Side-chain changes in a nanobody against a DUF4384 protein

The target is a DUF4384 domain-containing protein from Planktothrix agardhii.

Target sequence: MILITVTQNIFTRFNFKTLNSMTHPQLWNELKTKTTAKNKMGVVLAGNVGHLGMRHKTPNLYLDTVPINSDIWLKINLEQPGHLILLEREPSGVMCCICPSEYAPQFQVKPGETTLPQYPPSPYPVFTATEEGQEQMLAVITPDKPSLHWLEKSQQEALELDHQHLYELLTYVEGRSDSQVFYTEYQVVDVLKTV

Starting nanobody, numbered sequentially rather than by an antibody scheme: EVQLVESGGGVVQPGGSLRLSCAASGFIFSYSFMSWVRQAPGKGPEWVSSIGGTDGITLYADSVKGRFTISRDNSKNTLYLQMNSLRPEDTALYYCAKETYRPPSRPTYSSQGTLVTVSS

Predicted starting complex, target first:
């Protein structure tokens, strides 16, 4: 039946035009609306008493605030295995791909708690909170390997994301029904200024 | 604002020991990984060791494992490196650093360095 095919083509064309006209921040916010679960991802101070070297796992309270120049870990909790694309938006508005990158070179991940950076094999054991303001992180997890060219570029050095990268990622996510999207945010504060 | 001041370098015979100290200010010391880095004459910087905040996760370069011990005293905002079984190839300018692990690359804060010479 020809009518069904024409109708689906119209919806697909409409969706592409809308996304392609969005700005860089609008595409970020649209991806954020795709969040599929809450409280699956958050940051903790690196090297505190509850870290990976201890047998007991205390309940992790993800931080809402982080003092500037603190070193942190990002924790991500997966129920199923998948391929992880992790994005960061800095207080300045700069957006980067953190997984895959030198911080997290293996984007194929197992169920359970995953800690970033992936040390080893990443040479970096922690992330540092260096910029005062709101940090935002988005995780996109898919069962199959994502077909996005720019992931290969991001392997060597965390890729600063432009409009085209975000457009392609959002289009990829919207073309699937099996993606998981997690979101977290925290404030970086200069506690020494307040004293 | 971040300030790091090291001490404890000197001349020692092979097989000897030295202890380096690094006083830190301008940030919450207990929330930061700290590192020791060395630079031998005519060579580039070489990471030696790092230590995490309160639980004391320690990391060592293969060249110093079993001989060097990194530690910290958060009540004194002080980082230490105990160097035992010193060898002539350990001769270098040693400095402490607060490294910044954030894409894209960010500046590292480091001390000026203290010279360690291992010779007969």

Nothing here is measured in a lab: every structure and every outcome is a computed prediction.

1. With I28V and Y31K present, the binder's predicted hold is far looser than the starting design's. Originally, binder Ile28 rests on target Pro67 and Val191, while binder Tyr31 lies against target Leu45, Pro67 and Ser70. The variant cannot be placed reliably, so it is only an inference that a shorter side chain and a charged one suit these largely nonpolar surfaces poorly.

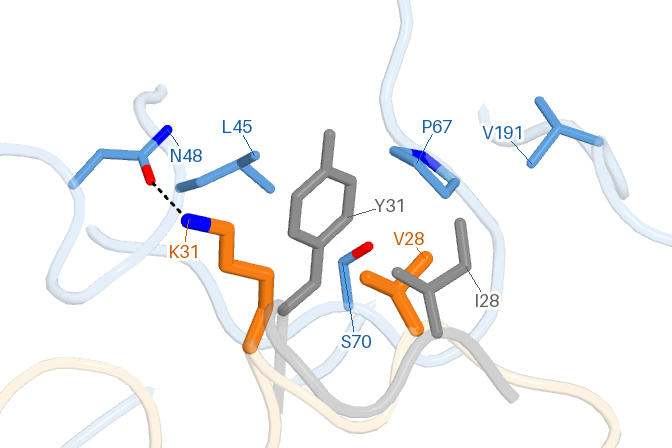
Y31K and I28V near target Leu45, Pro67, Ser70 and Val191, with old side chains gray, new ones orange and target residues blue. In every panel, a dashed line is a polar contact in that particular model; a bond that most other predictions lack is treated as absent in the text.

2. For the G52L and G53P variant, predicted binding strength grows. The binder's glycines offered little contact, whereas Leu52 reaches target Ala46, Gly47 and Trp73, and Pro53 sits against target Leu45 and Ala46. The added nonpolar packing probably outweighs the losses nearby, including a backbone hydrogen bond between binder Asp55 and target Gly47. This becomes the current lead.

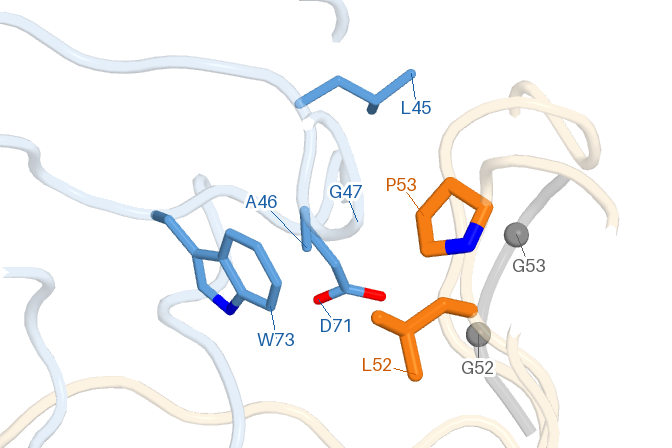
G52L and G53P beside target Leu45, Ala46, Gly47 and Trp73.

3. The computed effect of Y31F with Y101R is strongly unfavorable for binding, and no dependable complex emerges. In the current lead, binder Tyr101 lies along target Tyr124, Pro125 and Val126, with its backbone hydrogen-bonded to target Thr128. Arginine may be a poor match for that uncharged patch, although the loss of the hydroxyl from binder Tyr31 could also matter.

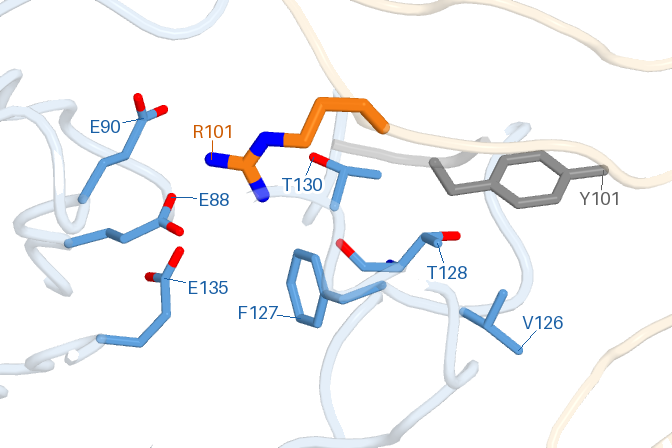
Y101R laid onto the earlier design's pose, near target Glu88, Glu90, Val126 and Thr128.

4. The S32N and T100F variant is predicted to bind far less tightly than the current lead. Before the changes, binder Ser32 grazes target Asn69 and Asp71, and binder Thr100 fits against target Thr128 and Thr130. Both replacements are larger, so crowding is plausible, but the variant's placement is too uncertain to confirm it.

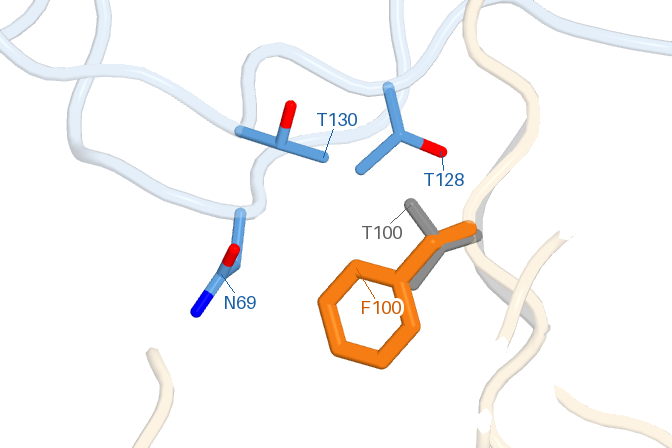
T100F with target Asn69, Thr128 and Thr130.

5. Modeling suggests that with S32T and P103H the binder keeps about the same affinity. Binder Thr32 touches the target as lightly as serine did. Binder His103 trades target Ile98 for Cys96 and Ala158, stays against target Tyr103 and adds a backbone hydrogen bond to it. Gains and losses appear to cancel, and neither change is kept.

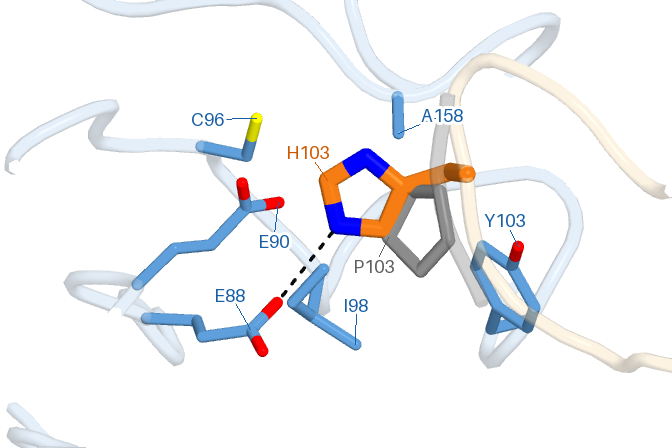
P103H among target Cys96, Ile98, Tyr103 and Ala158.

6. If F33M and Y101I go in, the current lead is expected to be outperformed by a wide margin. Binder Met33 keeps the phenylalanine's contacts with target Asp71, Pro125 and Val126. Binder Ile101 retains target Tyr124, Val126 and the bonds to Thr128 but leaves Pro125, while binder Leu59 settles against target Tyr119 and Pro125. Replacing rings with aliphatic side chains may let the surfaces seat better, though such similar contacts hardly explain so large a gain. Both changes carry forward.

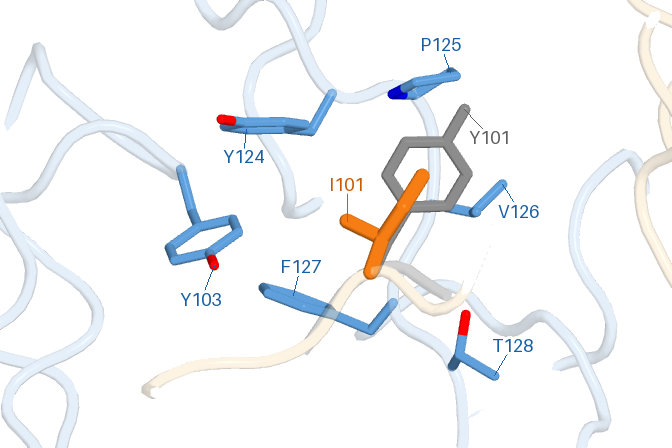
Y101I beside target Tyr124, Pro125, Val126 and Thr128.

7. Provided L59K and T100V are present, the modeled hold tightens. Binder Lys59 keeps target Tyr119 but loses Pro125, and binder Val100 keeps target Thr128 but loses Thr130. Elsewhere, binder Pro103 gains target Ala158, while binder Thr54 lets go of target Ala46 and Gly47. These are mostly losses and do not account for the improvement. The variant is now the current lead.

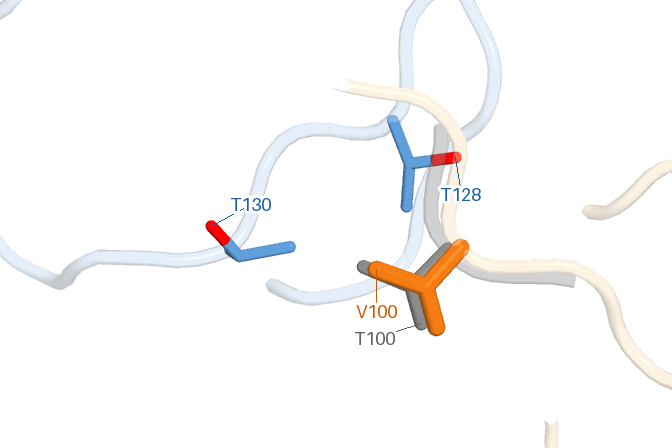
T100V next to target Thr128 and Thr130.

8. With S32H and M33L, predicted binding strength shrinks sharply, leaving no trustworthy bound arrangement. In the current lead, binder Ser32 hydrogen-bonds to the backbone of target Asn69, and binder Met33 spans target Asp71, Pro125 and Val126. Histidine may be too bulky for the serine's place, and branched leucine may not fit where methionine and phenylalanine do.

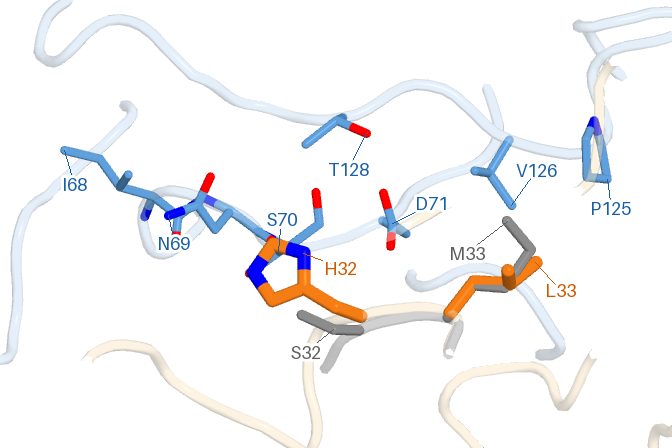
S32H and M33L laid onto the earlier design's pose, with target Asn69, Asp71, Pro125 and Val126.

9. G26H with E99R has an unfavorable predicted effect on binding. Binder position 26 only brushes target Leu192 either way. Binder Arg99, like the glutamate, skims target Asp71 and Thr128, and now also Tyr124. The cost may be indirect: binder Arg102 loses its backbone hydrogen bond to target Tyr103, and binder Pro103 comes off target Ile98.

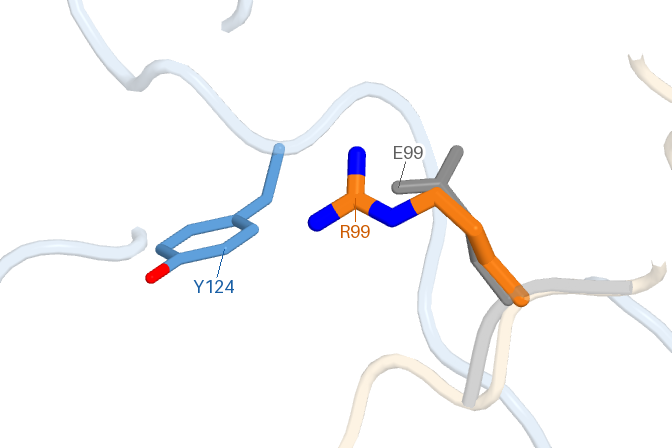
E99R near target Tyr124.

10. The R102P and P103M variant is expected to bind much less tightly than the current lead. Binder Arg102 forms salt bridges with target Glu88, Glu90 and Glu135 and a hydrogen bond with Thr130, all of which proline gives up. Binder Met103 finds new packing against target Glu88, Phe127 and Met137 but leaves Tyr103 and Ala158. That exchange probably cannot make up for removing the positive charge from an acidic cluster.

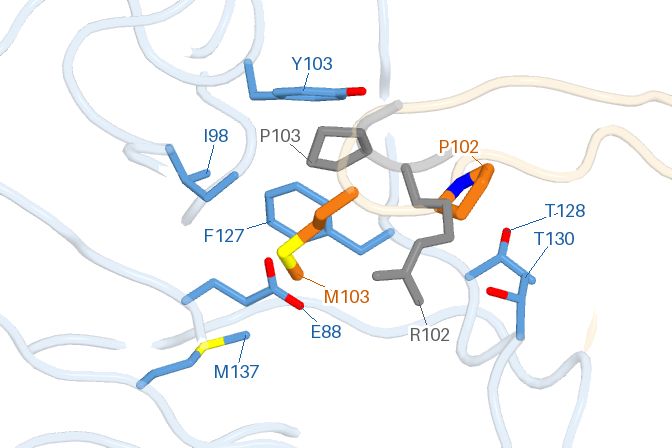
R102P and P103M among target Glu88, Ile98, Tyr103, Phe127, Thr130 and Met137.

11. Modeling suggests that L52F and R102Y cost the binder affinity. Binder Phe52 adds target Ala46 and Val126 to the leucine's contacts, though neighboring Pro53 loses target Leu45. Binder Tyr102 hydrogen-bonds to target Glu90 and Glu131 but makes no salt bridges, so a neutral donor may be only a partial substitute for arginine.

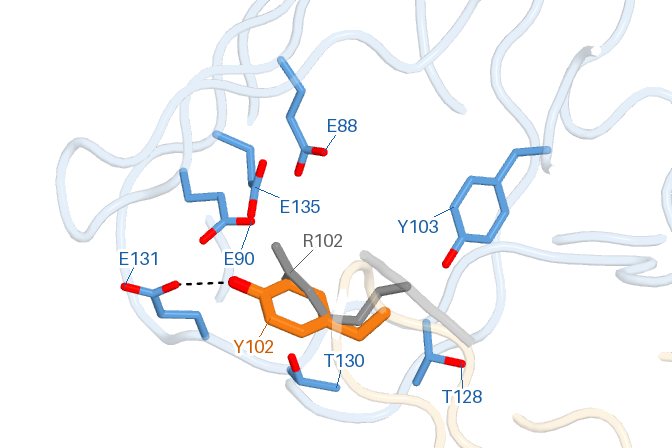
R102Y with target Glu88, Glu90, Thr130, Glu131 and Glu135.

12. If Y31D and R106N are made, the current lead remains by far the better predicted binder. Binder Asp31 keeps the backbone pairing with target Asp71 and adds a hydrogen bond to Ser70, but no longer reaches Pro67. Binder position 106 is marginal before and after. Losing the ring and placing a negative charge near target Asp71 seems the likelier cause, although the changes are not tested separately.

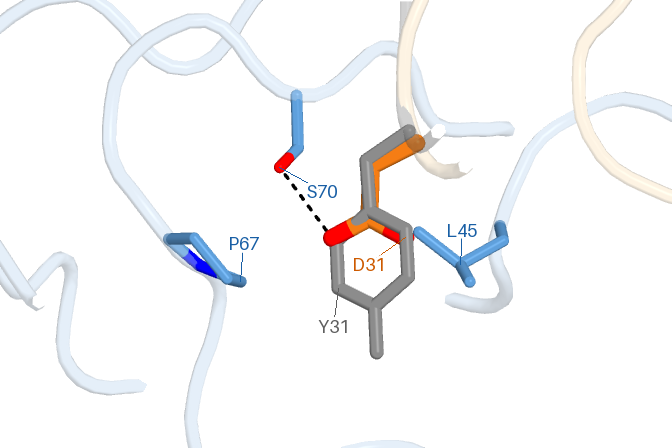
Y31D beside target Leu45, Pro67 and Ser70.

13. Once E99N and I101G are in, the computed hold loosens greatly. Binder position 99 stays peripheral. Binder Gly101 loses the isoleucine's packing against target Tyr103, Tyr124 and Val126, along with the backbone bonds to Thr128, and its neighbors Val100 and Arg102 shed contacts too. A side chain here probably helps hold the loop's backbone in position, which flexible glycine would do poorly.

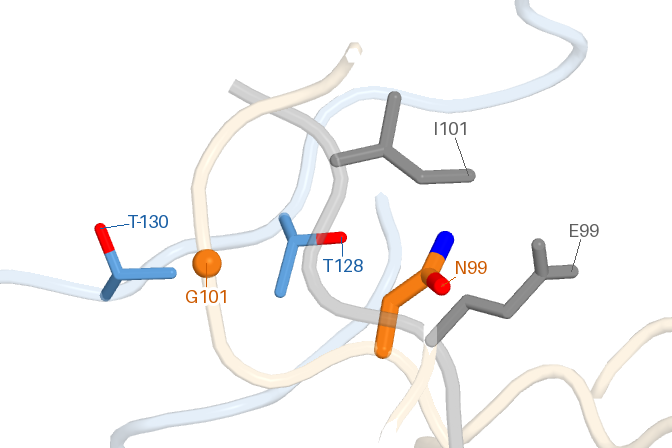
E99N and I101G near target Thr128 and Thr130, with the old binder laid onto the new pose.

14. For I101E with R102H, predicted binding strength falls steeply. Binder Glu101 keeps target Val126 and the backbone bonds to Thr128 but loses Tyr103 and Tyr124. Binder His102 hydrogen-bonds to target Glu88 without replacing the arginine's salt bridges. The loop becomes more negative beside an acidic surface, which likely outweighs binder Arg106's new interactions with target Glu102 and Tyr124.

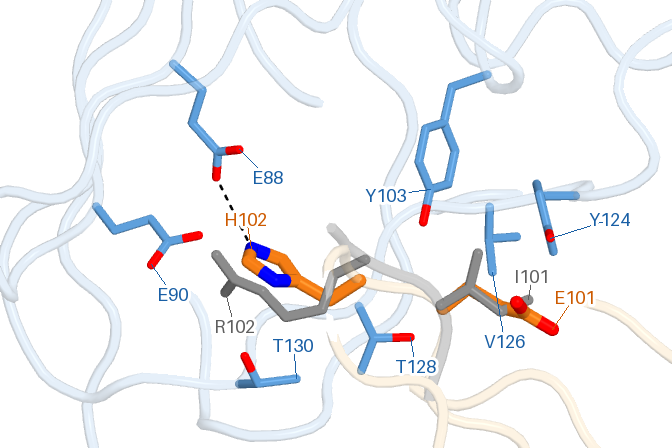
I101E and R102H among target Glu88, Glu90, Tyr103, Tyr124, Val126 and Thr128.

15. The predicted effect of L52I with I101V is strongly unfavorable, conservative as both look. Binder Ile52 touches target Ala46 instead of Gly47 and Trp73. Binder Val101 keeps the isoleucine's partners, yet adjacent Arg102 loses its salt bridges to target Glu88 and Glu135. Small differences in branching and length may shift the fit enough to disturb a neighbor.

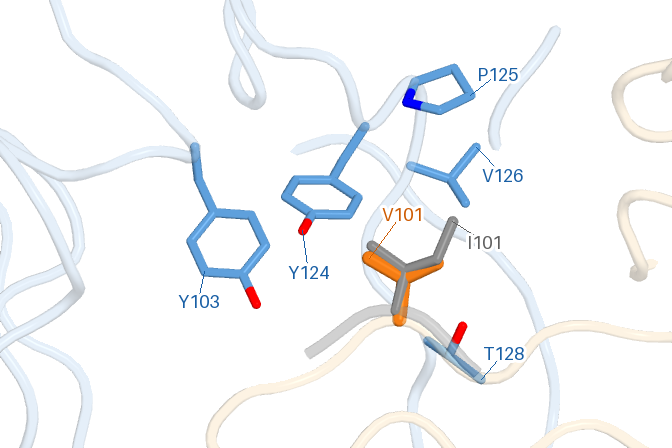
I101V beside target Tyr103, Tyr124, Val126 and Thr128.

The best design overall is variant 7, which carries F33M, G52L, G53P, L59K, T100V and Y101I. Its interface is modeled with confidence, and it is predicted to bind far better than the start.

Final sequence: EVQLVESGGGVVQPGGSLRLSCAASGFIFSYSMMSWVRQAPGKGPEWVSSILPTDGITKYADSVKGRFTISRDNSKNTLYLQMNSLRPEDTALYYCAKEVIRPPSRPTYSSQGTLVTVSS

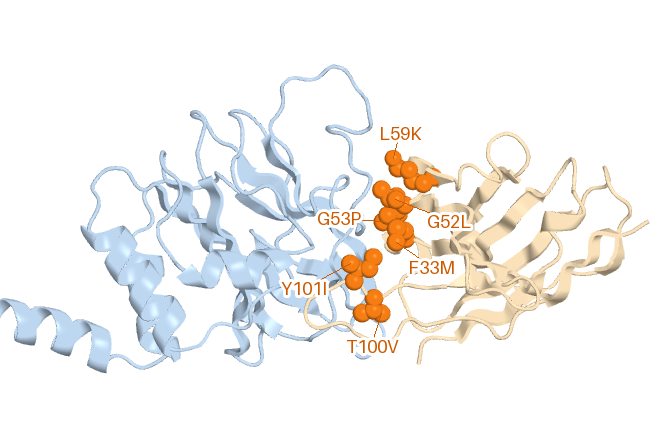
The whole final complex, with the target pale blue, the binder pale orange and side chains that differ from the start as orange spheres.

Because every variant pairs two changes, preferences at single positions are inferences. The predictions favor a binder loop with Arg102 facing target Glu88, Glu90 and Glu135, and with Ile101 covering target Tyr103, Tyr124 and Val126 while its backbone pairs with Thr128. On either side they favor the compact binder residues Val100 and Pro103, though histidine appears tolerated at 103.

Around target Asn69 and Asp71, the favored binder has Tyr31, a small hydroxyl side chain at 32 and Met33, with the unvaried Lys98 supplying a salt bridge. Binder Ile28, Leu52 and Pro53 add nonpolar packing at target Pro67, Trp73 and Leu45 respectively, and binder Lys59 rests on target Tyr119. The predictions argue against charge at binder positions 31 and 101, bulk at 32 and 100, glycine at 101 and replacing Arg102. Even swaps among similar aliphatic residues at 33, 52 and 101 should not be assumed safe.